# Fitting a nanobody to a surface of mixed chemistry

A surface that mixes charged and oily side chains is an awkward one to bind. Covering the oily parts pushes water away from nearby charges, which then need new partners. That is the problem posed by this site on a carboxypeptidase regulatory-like domain-containing protein, where arginines and carboxylates lie among hydrophobic residues on strands and loops.

The target sequence: MTWITLFGVAIVVPALYHYPKAYATPVHAHDRACSVASLKGTYAFRRTGVNNVAGGPIAQIGIAVFNGDGTRGPIRTSRSTNGEIRDWTDVPPSGSYTVDPDCTGSFFDADGTKSNNVVVLDGGKRFFLLSVAPDTITVEEGHRFEGAD

The starting nanobody: QVQLVETGGGLVQTGGSLRLSCKASGRYFSRLAYGWFRQAPGKERDFVAKIYSSGKITTYADSVKGRFTISRDNASNMVYLLMNNLKPEDTAVYYCAADASNYDGRLIEGEVDYWGQGTQVTVSS

Co-folded model of the target and the binder:
Amino acid sequence: MTWITLFGVAIVVPALYHYPKAYATPVHAHDRACSVASLKGTYAFRRTGVNNVAGGPIAQIGIAVFNGDGTRGPIRTSRSTNGEIRDWTDVPPSGSYTVDPDCTGSFFDADGTKSNNVVVLDGGKRFFLLSVAPDTITVEEGHRFEGAD
Amino acid sequence: QVQLVETGGGLVQTGGSLRLSCKASGRYFSRLAYGWFRQAPGKERDFVAKIYSSGKITTYADSVKGRFTISRDNASNMVYLLMNNLKPEDTAVYYCAADASNYDGRLIEGEVDYWGQGTQVTVSS
Repeated sequence: MTWITLFGVAIVVPALYHYPKAYATPVHAHDRACSVASLKGTYAFRRTGVNNVAGGPIAQIGIAVFNGDGTRGPIRTSRSTNGEIRDWTDVPPSGSYTVDPDCTGSFFDADGTKSNNVVVLDGGKRFFLLSVAPDTITVEEGHRFEGAD
Repeated sequence: QVQLVETGGGLVQTGGSLRLSCKASGRYFSRLAYGWFRQAPGKERDFVAKIYSSGKITTYADSVKGRFTISRDNASNMVYLLMNNLKPEDTAVYYCAADASNYDGRLIEGEVDYWGQGTQVTVSS
């Protein structure tokens, strides 16, 4: 019980030995370490949920390119927001991303605002995204379908 | 969810100045990127300027760079376009635009979530 060690001066703190380092230890770092290079190539994605800032329920599909260096490539996408269709639209490259060794990371807008959290799967062949924008409840998944080169 | 109302258009002589205003109604003002677009008669709607949600990054079309300034005031929910050294080529309907996309608030016409009604700017020679 590591919280016992909070009462005094320099008590030898067995907390380091009583807690498995699973919370801080990247189990993935030994076998499946990730980096920004894990997201490289062309991915098909779909996104669903509710974006009340944009007008309600949303469904979206597209193709996204990741450069494998923390920069995002172009997107071609089509979206329905509460039944209002936006047909195929090309979106130029913008923003950035991070991927930590534990295969979690984040996406950022060009101005540095965090827009999504990401989990990278299968060595980078798949990902899940969660929007962190307020009043937005959307998830996205992506699947690489063209090689990383 | 968000309504945008432009004001400040009008008739001005070449070399003159105008300031357009865009009042945004609804919550989330500080979370949106905003921009200005313009459409001359018989032409496509063209990008003019954008300001990101942080207010720290602005971008401009080449044709207006150095002459136009976009700004925002989160306390009053206002977006502005200051237009200096106006030219006849600047004559257009000017539209305020807002974007709530999770892909960078890019203010590309296909990704704009809300449009204003437009305000006419006419630059006489």

Every complex here is a computer model, and every binding outcome is a prediction drawn from those models, not a measurement. Numbering runs sequentially along each chain, without an antibody scheme. Each candidate edits the template, meaning the best nanobody so far, within its binding loops, CDR1 to CDR3.

## 1. Arg106→Leu

Q: Arg106 in CDR3 rests on the target's Val91 and Ser94, hydrogen-bonds to its Pro92 backbone and lies near its like-charged Arg72. What does Arg106→Leu do to predicted binding?

A: Nothing notable, so the template stays. Leucine keeps the packing, but the Pro92 bond goes, as do hydrogen bonds from the binder's Asp104. Relief from charge repulsion may offset those losses.

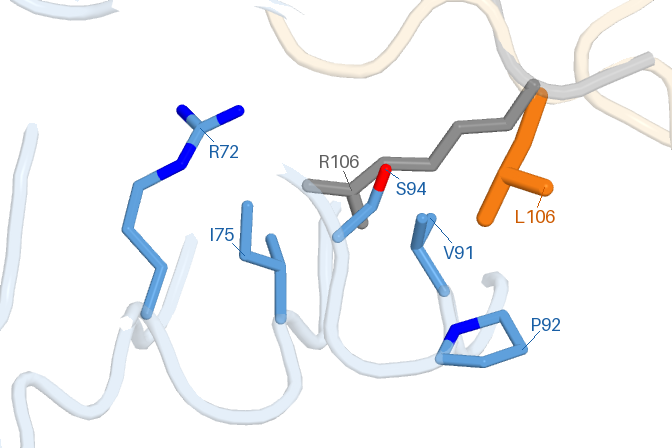
Arg106→Leu, with the old side chain gray, the new one orange and target residues, including Arg72, Val91 and Ser94, blue. These views use one predicted model apiece and draw its polar contacts as dashes; the discussion ignores those that don't recur across predictions.

## 2. Asp113→Ser/Tyr114→Gly

Q: In CDR3, Asp113 forms salt bridges with the target's Arg79 and Arg86, while Tyr114 packs against its Val53 and Ala54 and hydrogen-bonds to the backbone there. Does Asp113→Ser/Tyr114→Gly help or hurt?

A: It hurts predicted binding and is dropped. The model cannot place this binder reliably. A charge and a ring vanish together, and either loss could be responsible.

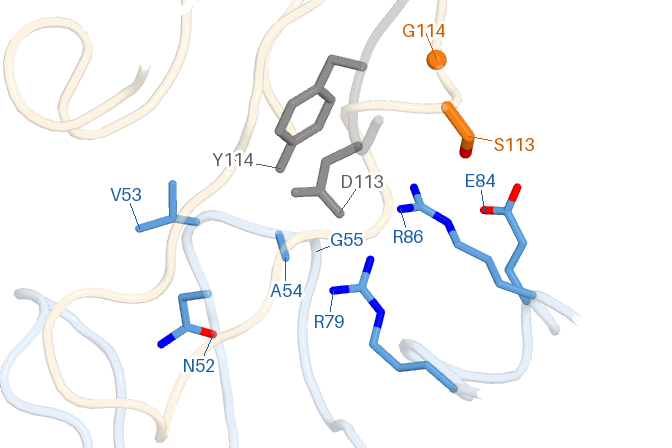
Asp113→Ser/Tyr114→Gly laid onto the template's pose, near target Val53, Ala54, Arg79 and Arg86.

## 3. Asp104→Gln/Tyr114→Leu

Q: Asp104 in CDR3 pairs with the target's Arg72 and bonds to its Ser94, but sits near its negative Asp109. Tyr114 covers target Val53 and Ala54. Is Asp104→Gln/Tyr114→Leu an improvement or a regression?

A: A predicted regression, with no dependable binding arrangement. Glutamine cannot form a salt bridge and leucine lacks tyrosine's hydroxyl, but their effects cannot be separated.

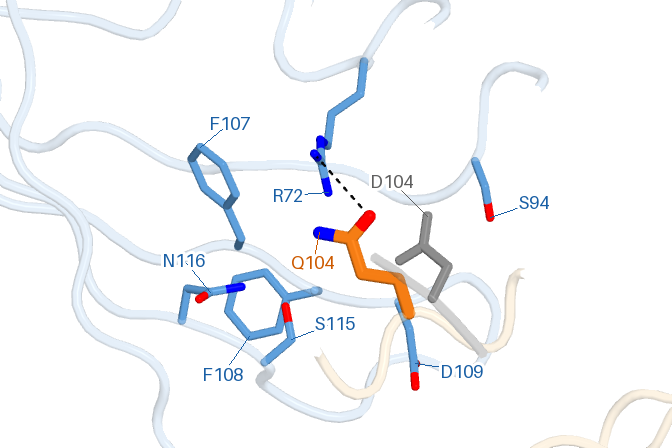
Asp104→Gln beside target Arg72, Ser94 and Asp109.

## 4. Arg31→Lys/Ser53→Thr

Q: Arg31 in CDR1 leans on the target's Pro134, and Ser53 in CDR2 grazes its Asp111 and Thr113. What does Arg31→Lys/Ser53→Thr do to binding?

A: Predicted binding holds steady, and the template is unchanged. Lysine still meets Pro134, and threonine only brushes Asp111. Both edits preserve the original chemistry, which probably explains the tolerance.

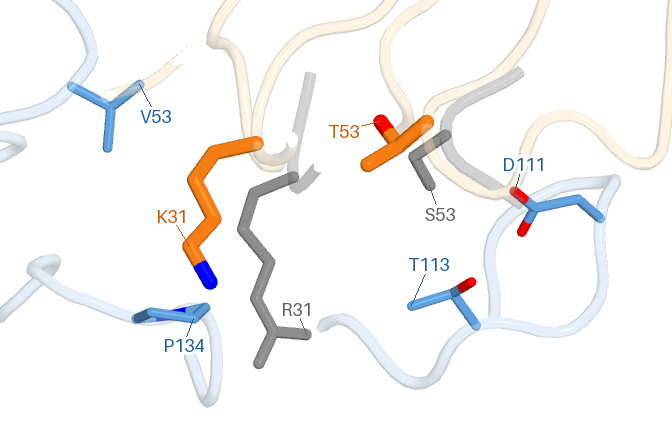
Arg31→Lys/Ser53→Thr with target Pro134, Asp111 and Thr113.

## 5. Gly110→Asn

Q: Gly110 in CDR3 makes only glancing contact with the target's Arg86 and Thr89. Does Gly110→Asn help or hurt?

A: It helps in the prediction, and this candidate becomes the template. Asn110 hydrogen-bonds to target Thr89 and the Asp87 backbone, while its own backbone bonds to Arg86. The neighbouring binder residue, Glu111, gains a backbone bond to target Arg79. Although some packing is lost elsewhere, a small amide seems well suited to this polar stretch.

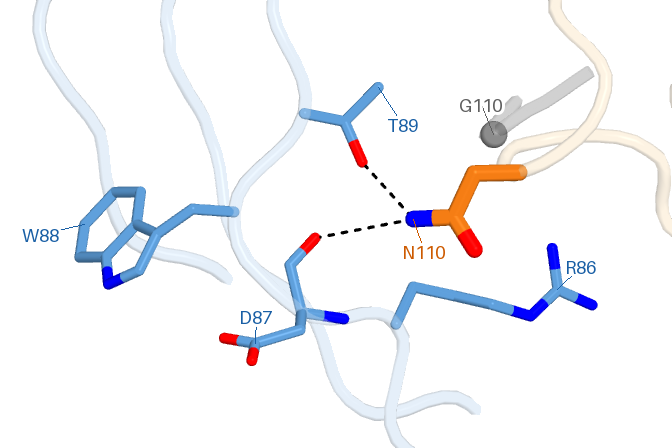
Gly110→Asn with target Arg86, Asp87 and Thr89.

## 6. Glu111→Gln

Q: Glu111 in CDR3 now holds the target's Arg79 by a salt bridge and a backbone hydrogen bond. Is Glu111→Gln an improvement or a regression over the template?

A: A regression in predicted binding, and the binder's placement becomes uncertain. Glutamine keeps the shape but gives up the charge, apparently offering nothing in exchange.

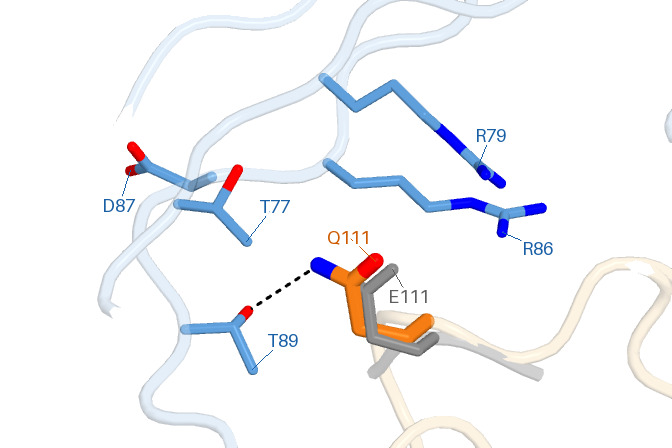
Glu111→Gln near target Arg79, Arg86 and Thr89.

## 7. Arg31→Asp

Q: In the current template, Arg31 both packs on the target's Pro134 and forms a salt bridge with its Asp135. What does Arg31→Asp do to binding?

A: It is predicted to weaken binding sharply, and no credible complex emerges. A short, negative side chain near Asp135 probably replaces attraction with repulsion.

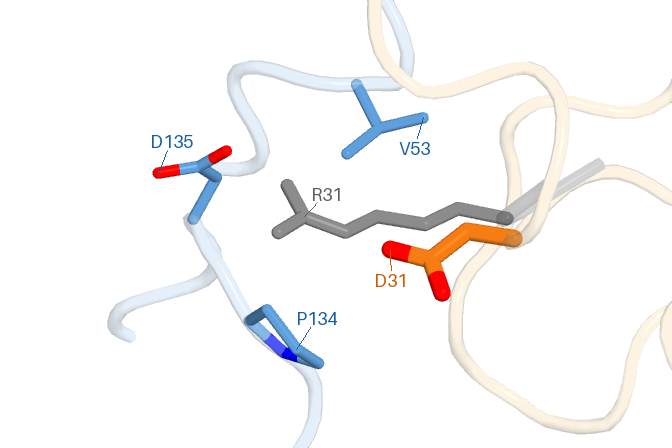
Arg31→Asp laid onto the template's pose, beside target Pro134 and Asp135.

## 8. Leu32→Val/Asn110→Tyr

Q: Leu32 in CDR1 touches the target's Val53, and Asn110 bonds to its Arg86, Asp87 and Thr89. Does Leu32→Val/Asn110→Tyr help or hurt?

A: It hurts predicted binding badly, leaving the docking unresolved. Valine may fall short of Val53, or tyrosine may be too bulky for asparagine's niche.

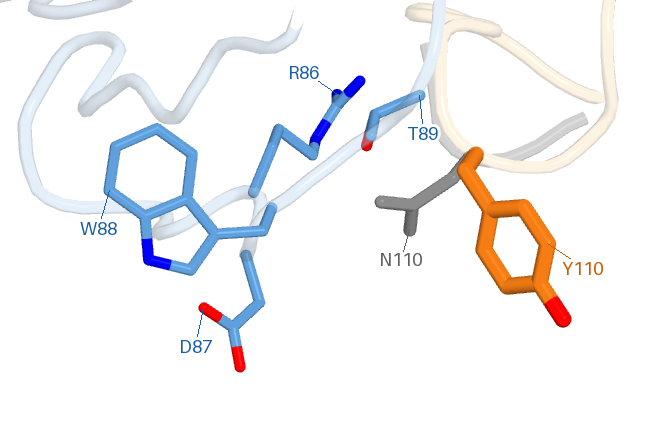
Asn110→Tyr laid onto the template's pose, near target Arg86, Asp87 and Thr89.

## 9. Tyr114→Asn

Q: Tyr114 hydrogen-bonds to the backbone of the target's Val53. Is Tyr114→Asn an improvement or a regression?

A: A large predicted regression, with no trustworthy placement. This edit stands alone, so position 114 itself matters. Asparagine can form hydrogen bonds too, which suggests that tyrosine's reach and shape are what count.

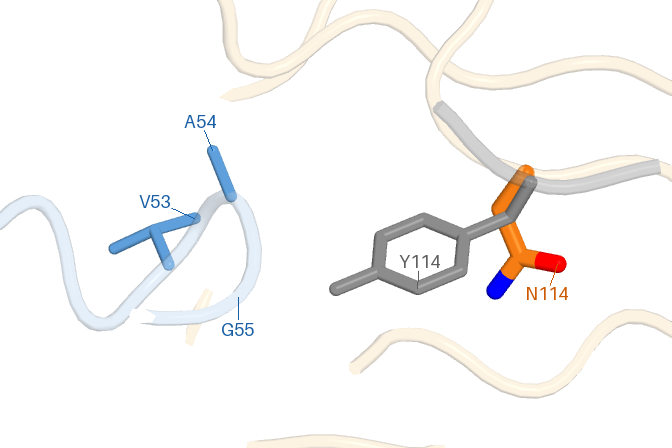
Tyr114→Asn beside target Val53, Ala54 and Gly55.

## 10. Glu111→Thr/Tyr114→Trp

Q: Glu111 pairs with the target's Arg79, and Tyr114 bonds to its Val53 backbone. What does Glu111→Thr/Tyr114→Trp do to binding?

A: It weakens modelled binding. Thr111 makes a backbone bond to target Arg86 but loses Arg79, while Trp114 rests on target Ala54 without the Val53 bond. The binder's Asn110 also releases target Asp87 and Thr89, so the cost may be spread along the loop.

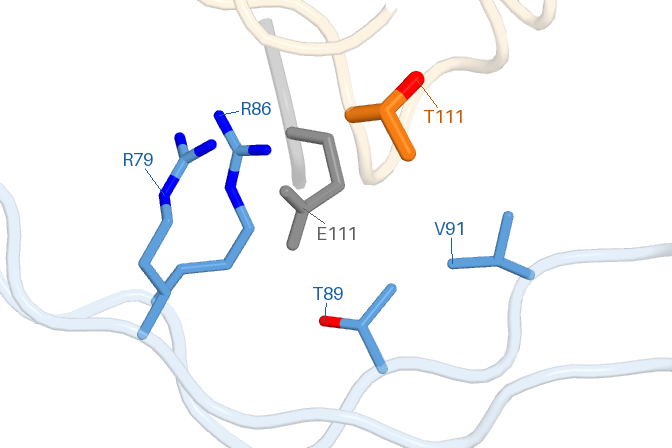
Glu111→Thr with target Arg79, Arg86 and Thr89.

## 11. Arg31→Thr

Q: Arg31 reaches the target's Pro134 and Asp135. Does Arg31→Thr help or hurt?

A: It hurts greatly in the prediction, and the model finds no convincing fit. Threonine is neutral, so repulsion cannot be the whole story at this position. Length and positive charge both seem useful.

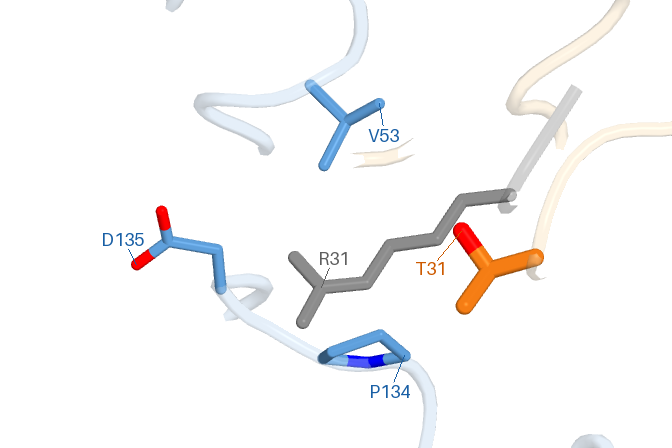
Arg31→Thr near target Pro134 and Asp135.

## 12. Asn102→Asp/Tyr103→Thr

Q: In this template's CDR3, Asn102 skims the target's Asp109, and Tyr103 lightly touches its Arg47, Arg72, Ile75 and Asp109. Is Asn102→Asp/Tyr103→Thr an improvement or a regression?

A: A predicted regression. Asp102 gains a salt bridge to target Arg47 and a hydrogen bond to Thr138, while Thr103 makes little contact. The contacts do not explain the decline, though the missing ring is one possibility.

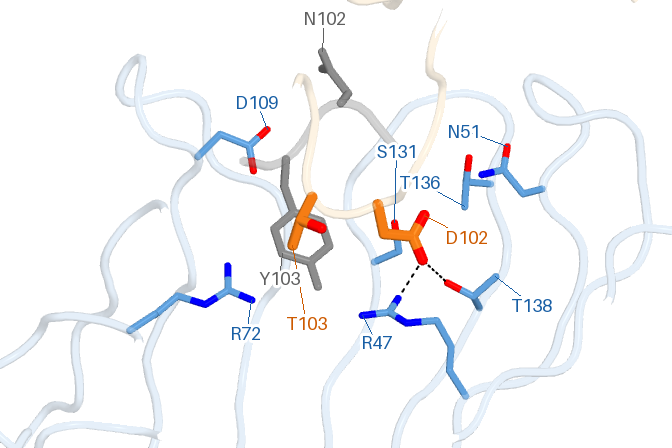
Asn102→Asp/Tyr103→Thr with the old binder laid onto the new pose, near target Arg47, Arg72, Asp109 and Thr138.

## 13. Arg31→Gln

Q: Arg31 combines packing on the target's Pro134 with a charge pair to its Asp135. What does Arg31→Gln do to binding?

A: It weakens predicted binding, though less than aspartate or threonine does. Glutamine retains Pro134 but loses the salt bridge, and the binder's Asn110 and Glu111 shed hydrogen bonds. Length apparently preserves part of arginine's contribution.

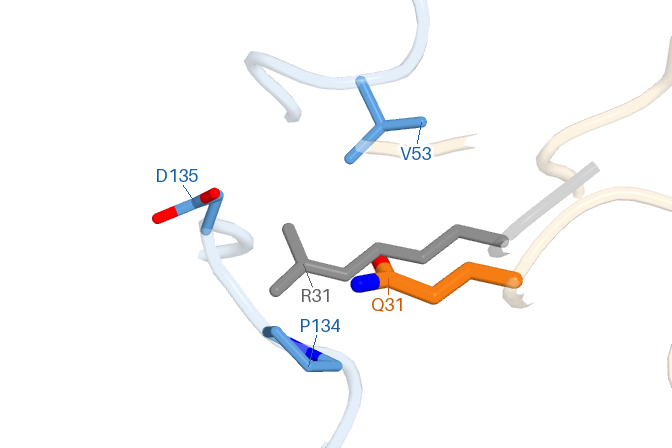
Arg31→Gln beside target Pro134 and Asp135.

## 14. Tyr103→Phe/Tyr114→Glu

Q: Tyr103 sits loosely by the target's Arg47, Arg72, Ile75 and Asp109, and Tyr114 bonds to its Val53 backbone. Does Tyr103→Phe/Tyr114→Glu help or hurt?

A: It hurts predicted binding severely, and the complex is too uncertain to interpret. Given candidate 9, losing Tyr114 could be enough, so this says little about phenylalanine at 103.

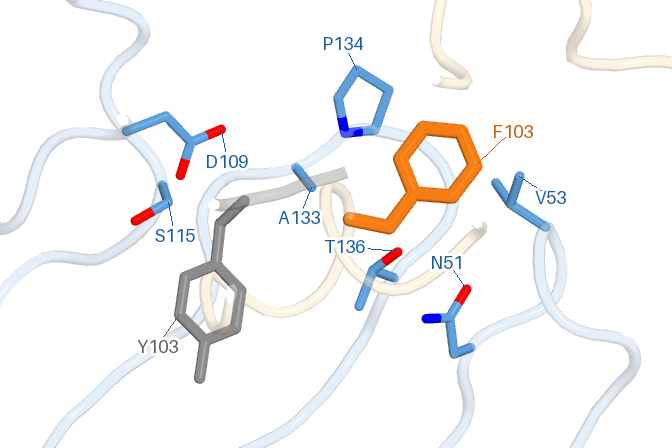
Tyr103→Phe laid onto the template's pose, with target Asp109, Ser115 and Ala133 among the residues drawn.

## 15. Leu32→Ser/Tyr52→Arg

Q: Leu32 packs against the target's Val53, and Tyr52 in CDR2 lies on its Ala110 and Asp111. Is Leu32→Ser/Tyr52→Arg an improvement or a regression?

A: A steep predicted regression, without a reliable docked structure. Arginine might seem a natural partner for Asp111, but the pair removes both an oily contact and a flat ring. Either could matter.

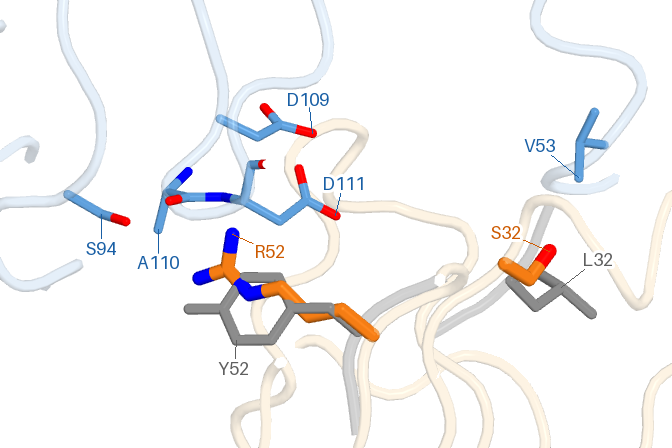
Leu32→Ser/Tyr52→Arg laid onto the template's pose, near target Val53, Ala110 and Asp111.

## 16. Asp104→Tyr/Glu111→Leu

Q: Asp104 pairs with the target's Arg72 while lying near its like-charged Asp109, and Glu111 pairs with its Arg79. What does Asp104→Tyr/Glu111→Leu do to binding?

A: It is predicted to strengthen binding greatly, and this becomes the template. Tyr104 finds different partners, packing on target Phe45, Gln60 and Ile75 and hydrogen-bonding to Glu140. Leu111 keeps the backbone bond to Arg79 and packs against target Arg86 and Thr89. The binder's Arg106 now forms a salt bridge with target Asp109.

New packing and less repulsion plausibly outweigh the surrendered salt bridges, a return that glutamine at either position may not offer. Neither edit is tested alone, so the credit belongs to the pair.

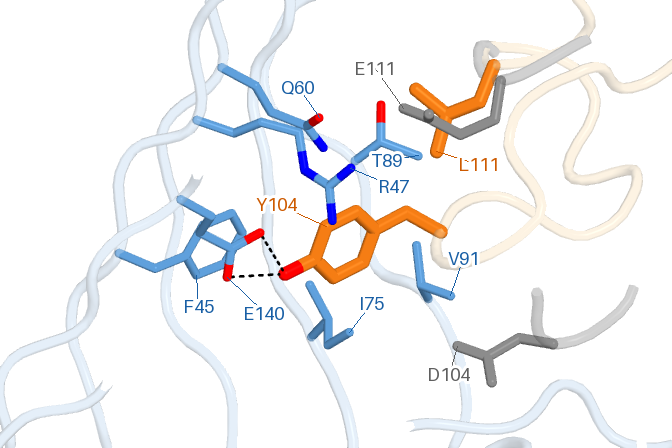
Asp104→Tyr/Glu111→Leu with the old binder laid onto the new pose, near target Phe45, Gln60, Ile75, Thr89 and Glu140.

## 17. Asn102→Asp

Q: Asn102 now only brushes the target's Asp109, Ser115 and Ala133. Does Asn102→Asp help or hurt?

A: It helps predicted binding and is kept. Asp102 forms a salt bridge with target Arg47, hydrogen-bonds to Ser131 and Thr138, and bonds through its backbone to Asn116. The binder's Tyr103 gains contact with target Arg47 and Glu140.

A carboxylate seems to suit this cluster of a positive charge and hydroxyls. Candidate 12 carries the same edit, but without Tyr103 and on an earlier template, and either difference could explain its decline.

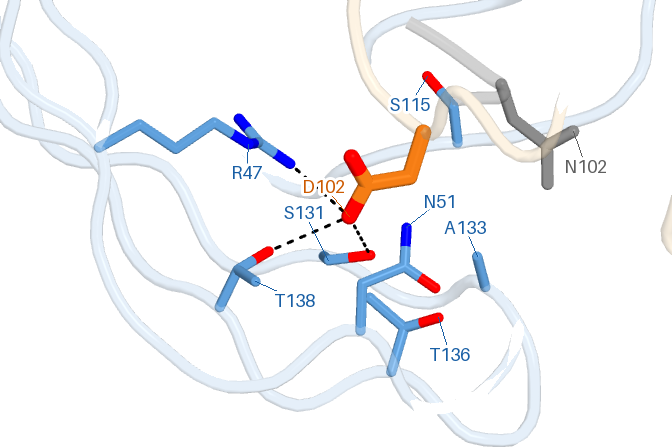
Asn102→Asp with target Arg47, Ser131 and Thr138.

## What this target wants

Candidate 17 is the best design overall, with a confidently modelled interface and far better predicted binding than the start. It carries Asn102→Asp/Asp104→Tyr/Gly110→Asn/Glu111→Leu, all in CDR3.

The final sequence: QVQLVETGGGLVQTGGSLRLSCKASGRYFSRLAYGWFRQAPGKERDFVAKIYSSGKITTYADSVKGRFTISRDNASNMVYLLMNNLKPEDTAVYYCAADASDYYGRLIENLVDYWGQGTQVTVSS

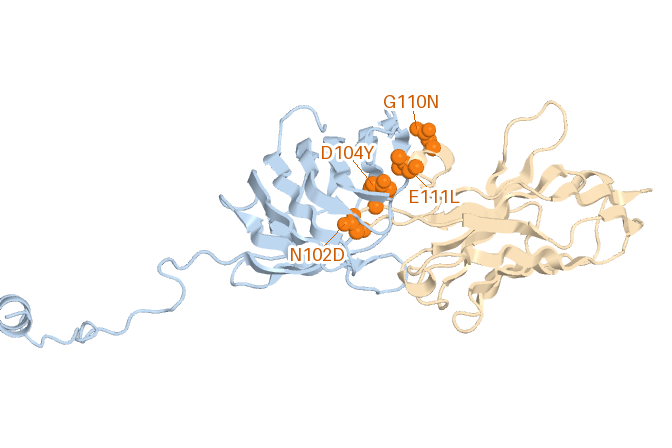
The final complex, with the target pale blue, the binder pale orange and the side chains that differ from the start as orange spheres.

The predictions favor a CDR3 that combines well-partnered polar groups with broad packing. Position 102 suits a carboxylate facing target Arg47, and position 110 a small amide beside target Asp87 and Thr89. Tyrosine at 104 and leucine at 111 are favored as a pair. In the final model, the binder's Tyr103 covers target Phe45, Ile75, Phe107 and Leu129, while Tyr104 shifts to bond with target Arg79.

Around that core, the predictions favor a long, positive side chain at 31, although the final Arg31 bonds to the target's Pro134 backbone and Thr136 instead of pairing with Asp135. They also favor tyrosine at 114, against the target's Val53 and Ala54. The binder's Leu32, Tyr52 and Asp113 keep their place at the interface, but the evidence for them comes only from paired edits.

The changes to avoid are short or negative side chains at 31, replacing Tyr114, and giving up a salt bridge with no new contact in return.